Engineer: The site on this target, a GTP-binding protein from the TACK group, mixes exposed hydrophobic side chains with charged ones beside an open strand edge. How does a minibinder cover the greasy parts while satisfying the polar groups?

The target sequence is MLWKKEKPNFPEVEFDGERYYVVSIKDLANLDGYKVKFKGVVEDKPEVIYYAAGWAWSISSRIIEEDHGHMTVFRISGYEVRFKGVALVRKGEKVVIYGKIKDGCVEARVIEGQYAIFKS

The starting binder is QLLIEFVFKNSFKGKFDDDLIEKLREVLSKLPKKPEDVQEINQELIQVLKKSGVKVDPKYFYLKMQ

Structure prediction before any mutation:
Amino acid sequence: MLWKKEKPNFPEVEFDGERYYVVSIKDLANLDGYKVKFKGVVEDKPEVIYYAAGWAWSISSRIIEEDHGHMTVFRISGYEVRFKGVALVRKGEKVVIYGKIKDGCVEARVIEGQYAIFKS
Amino acid sequence: QLLIEFVFKNSFKGKFDDDLIEKLREVLSKLPKKPEDVQEINQELIQVLKKSGVKVDPKYFYLKMQ
């Protein structure tokens, strides 16, 4: 055996046809590029920001420039969570996040709040 | 209780203020017990948005029951 390729050693779940590693907040630092599911508490007041497409965080796509939308931004344990859409969560709310870790941020696809599920 | 799936995209330009967010959350916290309750909650959300000057496009704003 010449070498081994390491895989994350976490349970996996499927949600809406996508697979996510079930992790805790402390594990996120080592999971850049992976899809994760984790629990946390909304640390600060979420901000709902209007973006012109292509101006936001994805300047390489012409399609994004034609779509206008909102992004919800907040922090969980020092991580910035970015959700394309309106997520009606608030400071102190316990949430479950399904998303992808990118550049130290969480690109959330699903946010399960106490009263509703928000999907990007 | 049923968990409501909320989708709201591209329906207006501008920042949501805190008062609007809290009003929307208050309506959303009414968890439905029957399928028709989802439509009632959706209508209340639309009404709150309209009173706040937000134009509602049904293509980009809807609720559905899980």
């Amino acid at each position: 055996m010449l070498w081994k390729k390491e895989k994350p050693n976490f349970p996996e779940v499927e949600f809406d046809g996508e697979r996510y590693y079930v992790v805790s907040i402390k594990d996120l630092a080592n999971l850049d590029g992976y899809k994760v599911k984790f629990k946390g508490v909304v640390e600060d007041k979420p901000e709902v920001i209007y973006y012109a497409a292509g101006w936001a965080w994805s300047i390489s796509s012409r399609i994004i420039e034609e779509d206008h939308g909102h992004m919800t931004v907040f922090r969980i344990s020092g991580y910035e969570v970015r959700f394309k859409g309106v997520a009606l969560v608030r400071k102190g709310e316990k949430v479950v996040i399904y998303g992808k870790i990118k550049d130290g941020c969480v690109e959330a696809r699903v946010i399960e709040g106490q009263y509703a599920i928000f999907k990007s | 209780q049923l968990l409501i799936e909320f989708v709201f995209k591209n329906s207006f330009k501008g920042k949501f203020d805190d008062d609007l967010i809290e009003k929307l959350r208050e309506v959303l916290s009414k968890l439905p017990k029957k399928p028709e309750d989802v439509q009632e909650i959706n209508q209340e959300l639309i009404q709150v948005l309209k009173k706040s000057g937000v134009k509602v496009d049904p293509k980009y704003f809807y609720l559905k029951m899980q």

Analyst: All structures and effects on binding here are computed, not measured. At the start, the binder's first strand pairs with target I117, a loop passes target H70, and the first helix lies across target L88.

Engineer: What does N10->Y + D18->Q + L24->M + R25->E in the binder do to complex formation?

Analyst: It is predicted to be disfavoured, so the starting design remains the current lead. The changes remove the charges that paired D18 with target K45 and R25 with target E93. That may matter, but the variant has no reliable placement from which to read new contacts.

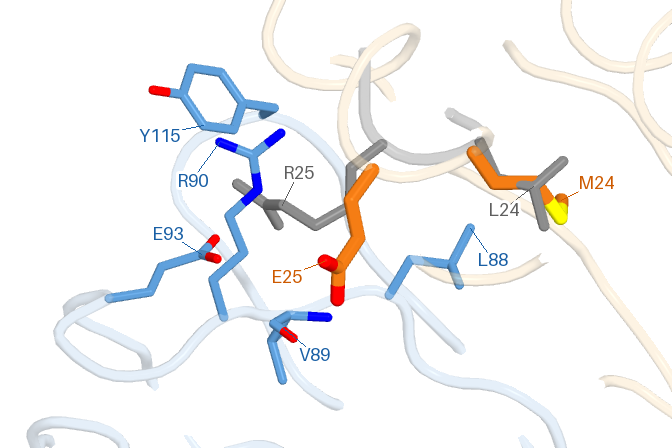
Close-up of R25->E + L24->M near target L88, R90 and E93, with old side chains gray, new ones orange and target residues blue. Dashes in these pictures mark polar contacts in a single prediction; some don't hold up in repeat predictions, and the text doesn't count them.

Engineer: What happens to binding when the binder carries F6->W + R25->Y?

Analyst: Predicted binding improves, and this becomes the current lead. R25 paired with target E93 but sat near the positive target R90. Y25 hydrogen-bonds to that glutamate and lies against target L88, V89, R90 and Y115, plausibly keeping a polar link without the repulsion. W6 still covers target L88 and F118, while both it and binder F8 gain backbone bonds to target K119. Either change could be responsible.

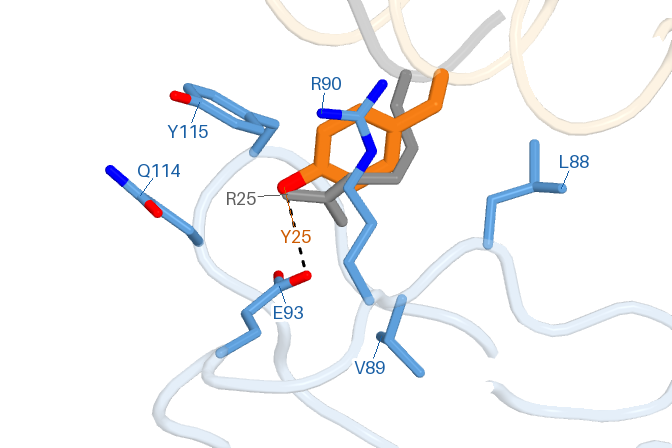
Close-up of R25->Y with target L88, V89, R90, E93 and Y115.

Engineer: Consider L3->K + I4->L + E5->I + I21->L. Does it raise, lower or preserve binding?

Analyst: It raises predicted binding, and all four changes carry forward. On the strand, K3 forms a salt bridge with target E112, L4 adds packing against target A116, and I5 keeps contact with target I117 and K119 while giving up the salt bridge to that lysine. In the helix, L21 meets target V48 as isoleucine did. The strand may fit better overall, though no change is isolated.

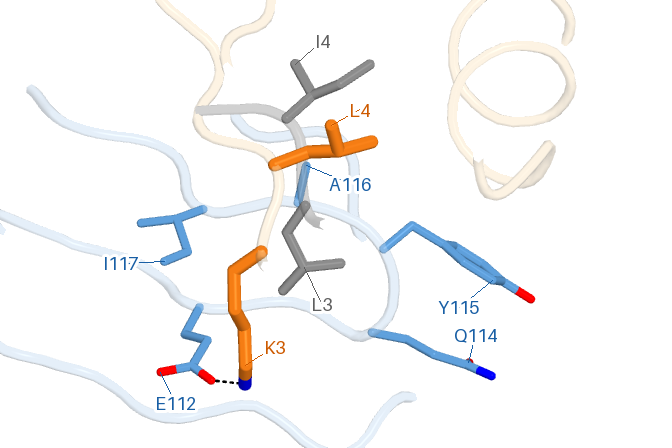
Close-up of L3->K + I4->L with target E112, A116 and I117.

Engineer: Does K3->Y + F12->L + F16->Y + S29->G improve affinity?

Analyst: No, predicted affinity drops sharply, and the current lead stays. No dependable complex emerges. Previously K3 paired with target E112, F16 rested on target H70 and V86, and S29 met target Y115, while F12 made little contact. Losing the charge pair or loosening the helix with glycine could contribute.

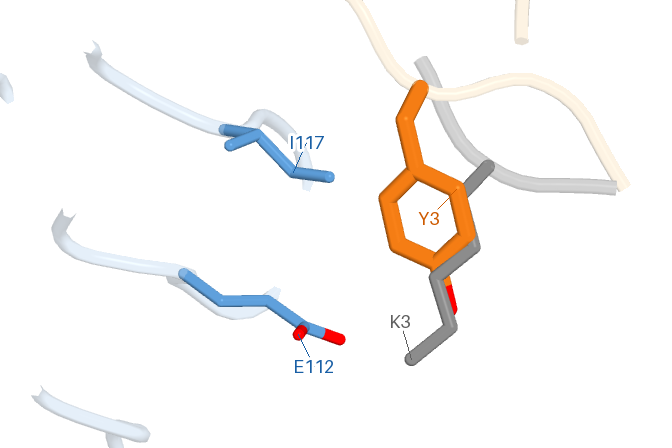
Close-up of K3->Y with target E112 and I117.

Engineer: Describe the change in predicted affinity from W6->F + N10->I.

Analyst: It falls steeply, so the variant is dropped. F6 keeps the packing against target L88 and F118, and loop residue 10 only grazes the target before and after. Binder I5 loses its contact with target I117, but these small differences don't explain so large a fall.

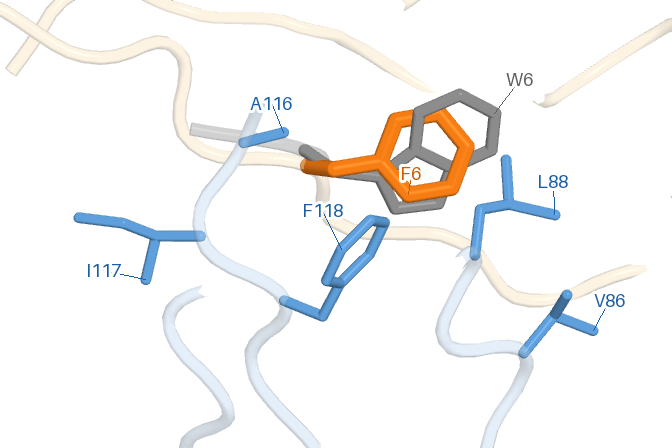
Close-up of W6->F with target L88, I117 and F118.

Engineer: If W6->F + S11->P + L28->I were made, would binding suffer?

Analyst: No, it is predicted to improve, making this the current lead. F6 adds a backbone bond to target K119, P11 keeps serine's backbone bond to target H68, and I28 trades target A116 for Y115 while staying on target L88 and F118. Binder F8 and N10 gain backbone bonds to target V86 and H70 respectively, though K3 no longer packs against target E112. Proline may steady the loop. W6->F is evidently tolerable here, which casts suspicion on N10->I in the previous variant.

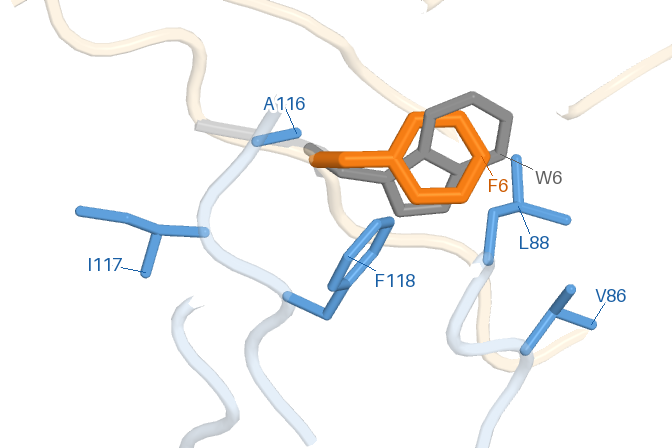
Close-up of W6->F with target V86, L88, A116, I117 and F118.

Engineer: Predict the effect of K9->R + D18->H + L24->W on complex formation.

Analyst: It is predicted to be strongly disfavoured, and nothing carries forward. R9 loses lysine's contact with target S120, and H18 in the helix gives up the salt bridge to target K45. W24 still meets target L88, with no new partner for its extra bulk. Binder N10 also loses its bond to target H70, so the damage may be spread out.

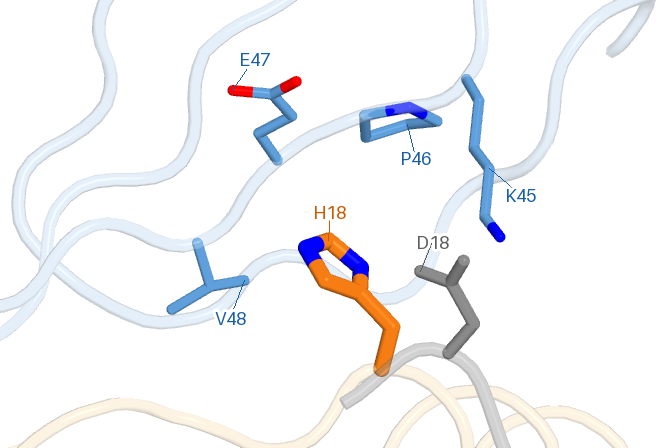
Close-up of D18->H with target K45, P46, E47 and V48.

Engineer: How does binding fare with N10->I + L31->R?

Analyst: It is expected to deteriorate, so the current lead stands. N10 packed against target H70 and made a backbone bond to it, whereas I10 only brushes it. R31 touches target Y115 as leucine did. Both variants containing N10->I have lost ground, suggesting that asparagine supports a useful loop shape.

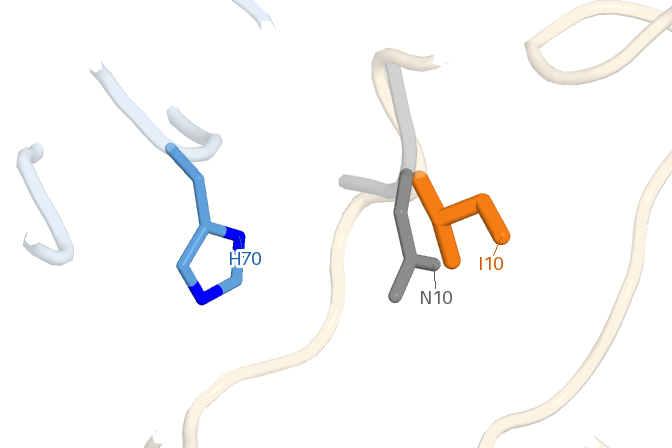
Close-up of N10->I with target H70.

Engineer: Take F8->W + L21->Q + S29->D. Is binding raised, lowered or preserved?

Analyst: Greatly lowered in the prediction, so these changes are discarded. W8 loses the strand's packing and backbone bond with target V86, and polar Q21 scarcely reaches target V48, which leucine covered. D29 exchanges contact with target Y115 for a salt bridge to target R90, apparently too little to offset the lost hydrophobic contacts.

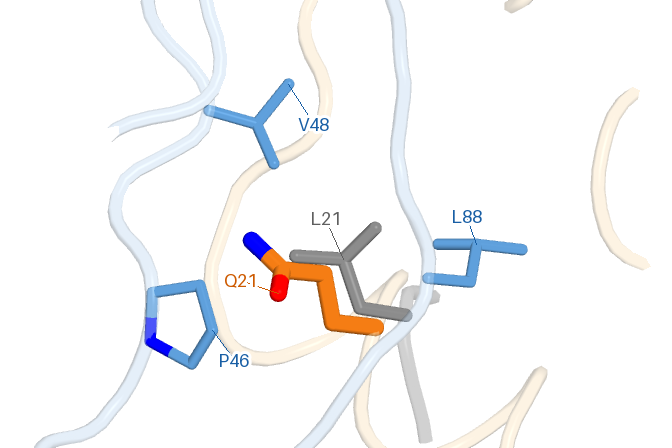
Close-up of L21->Q with target P46, V48 and L88.

Engineer: Is affinity improved by I5->V + F8->W + F16->K?

Analyst: No, modelled affinity drops a long way, and the current lead is unchanged. V5 retains target I117 and K119, and this time W8 keeps target V86 and also reaches target L88. In the loop, F16 spanned target V48, H70 and V86, but K16 retains only the first. A flexible, charged chain probably replaces that ring poorly, although binder F6 also loses contact with target L88.

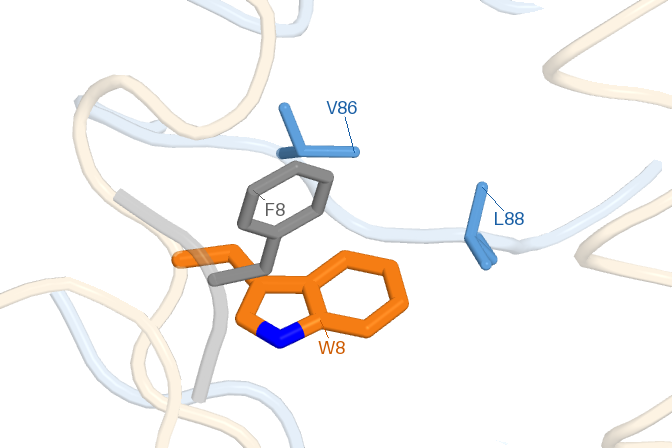
Close-up of F8->W with target V86 and L88.

Engineer: How does predicted affinity respond to L21->A + L24->V + Y60->I?

Analyst: It falls heavily, and the variant is set aside. Its position on the target is uncertain, so only the old contacts offer clues. L21 and L24 covered target V48 and L88, which shorter side chains may struggle to reach. Isoleucine also lacks the hydroxyl of loop residue Y60, which hydrogen-bonded to target E65.

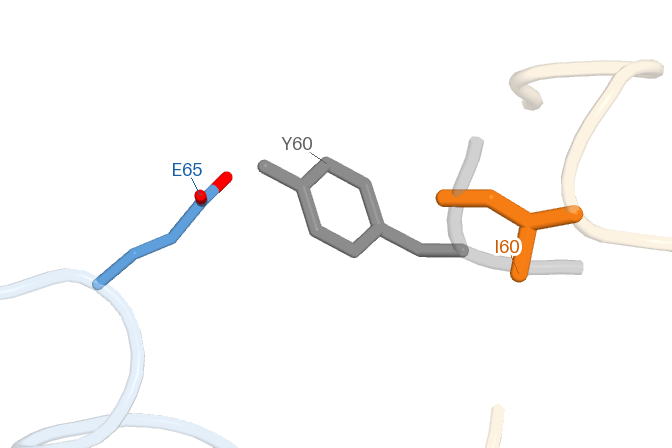
Close-up of Y60->I with target E65, the variant laid onto the earlier design's pose.

Engineer: Would binding suffer with K13->P + S29->A?

Analyst: No, it is predicted to hold about steady, and the current lead is retained. P13 lies against target Y50 as lysine did, and A29 preserves serine's contact with target Y115. Neither the charge nor the hydroxyl appears essential.

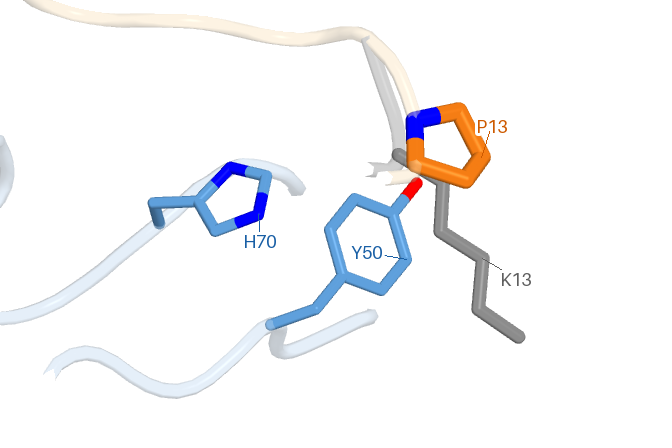
Close-up of K13->P with target Y50 and H70.

Engineer: What is the outlook for complex formation with N10->K + L21->N + L31->F?

Analyst: It is predicted to be much less favourable, so none of these is kept. K10 and F31 have no stable contacts, where their predecessors met target H70 and Y115. N21 leaves target V48 and hydrogen-bonds to target R90, while binder F8 and G14 lose their backbone bonds to the target. Again, a new polar link seems unable to repay the losses.

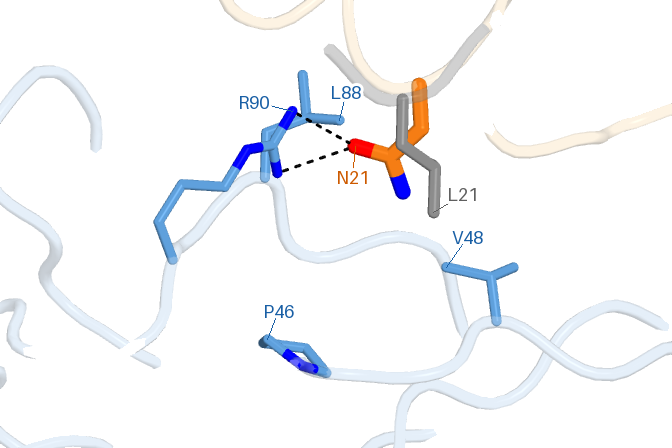
Close-up of L21->N with target V48, L88 and R90.

Engineer: What becomes of binding with K9->L + G14->L + Y25->W + S29->W?

Analyst: Computed binding deteriorates badly, leaving the current lead in place. With no trustworthy bound structure, any reason is tentative. G14 made a backbone bond to target H70, perhaps in a shape that leucine disfavours. W25 lacks tyrosine's hydroxyl for target E93, and two tryptophans a helical turn apart could crowd target Y115.

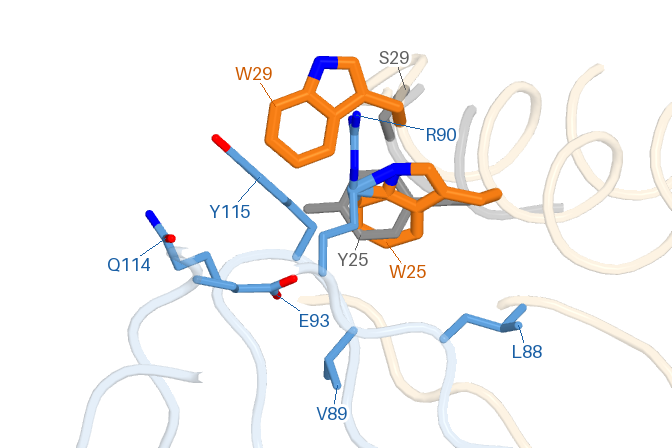
Close-up of Y25->W + S29->W with target L88, R90, E93 and Y115.

Engineer: Consider F6->W + F16->N + I28->L + Y60->R. Does binding rise, fall or stay level?

Analyst: It is predicted to fall substantially, so the variant is not adopted. W6 and L28 both featured in an earlier lead and still cover target L88 and F118. Suspicion therefore rests on N16, which hydrogen-bonds to the backbone of target V48 but abandons target H70 and V86, and on R60, which loses target E65.

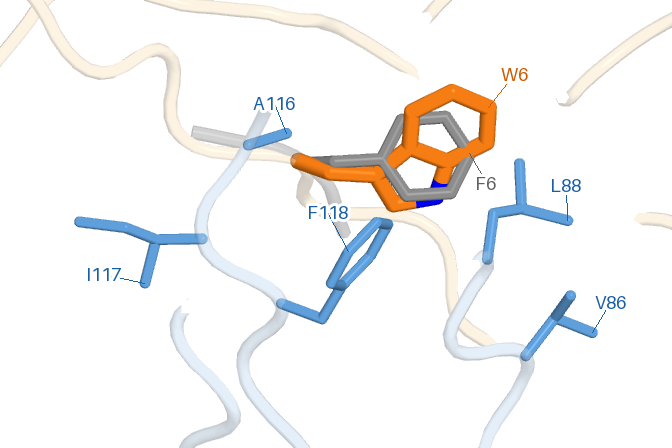
Close-up of F6->W with target L88, I117 and F118.

Engineer: Tell me whether V7->E + K9->Y + N10->L improves affinity.

Analyst: No, predicted affinity drops far below that of the current lead. E7 forms a salt bridge with target K119, which valine hardly touched. However, Y9 loses target S120, L10 loses the backbone bond to target H70, and binder F8 loses its own to target V86. The junction of strand and loop seems to matter more than the added charge pair.

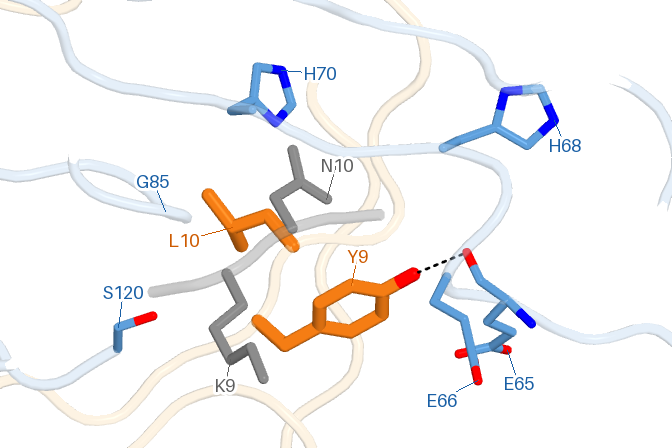
Close-up of K9->Y + N10->L with target H68, H70 and S120.

Engineer: Which design is best overall?

Analyst: The one carrying L3->K + I4->L + E5->I + S11->P + I21->L + R25->Y + L28->I, with position 6 back at phenylalanine. It is predicted to bind far better than the start, with a confidently modelled interface.

Its sequence is QLKLIFVFKNPFKGKFDDDLLEKLYEVISKLPKKPEDVQEINQELIQVLKKSGVKVDPKYFYLKMQ

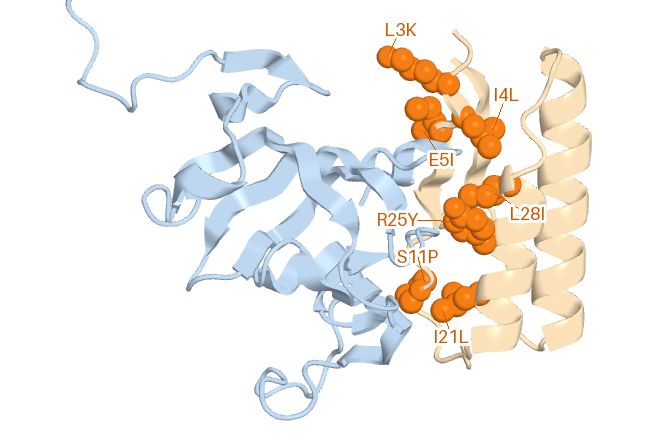
The whole final complex, with the target pale blue, the binder pale orange and side chains that differ from the start as orange spheres.

Engineer: What does this target want from a binder?

Analyst: The predictions favour a strand whose backbone pairs with target I117, K119 and V86 through hydrophobic binder residues L4, F6 and F8, with tryptophan also accommodated at 6. In the helix, they favour aliphatic side chains at 21, 24 and 28 over target V48, L88 and F118, and tyrosine at 25 to combine packing with a hydrogen bond to target E93. In the favoured loop, N10, P11 and G14 make backbone bonds to target H68 and H70, while F16 spans target V48, H70 and V86. Binder D18 and Y60 supply polar partners for target K45 and E65, and positions 13 and 29 allow some latitude.

Because the changes came in groups, individual roles remain inferences. Still, the predictions argue against replacing binder N10 or F16, enlarging F8, making position 21 small or polar, or gaining a salt bridge at the cost of packing and backbone pairing.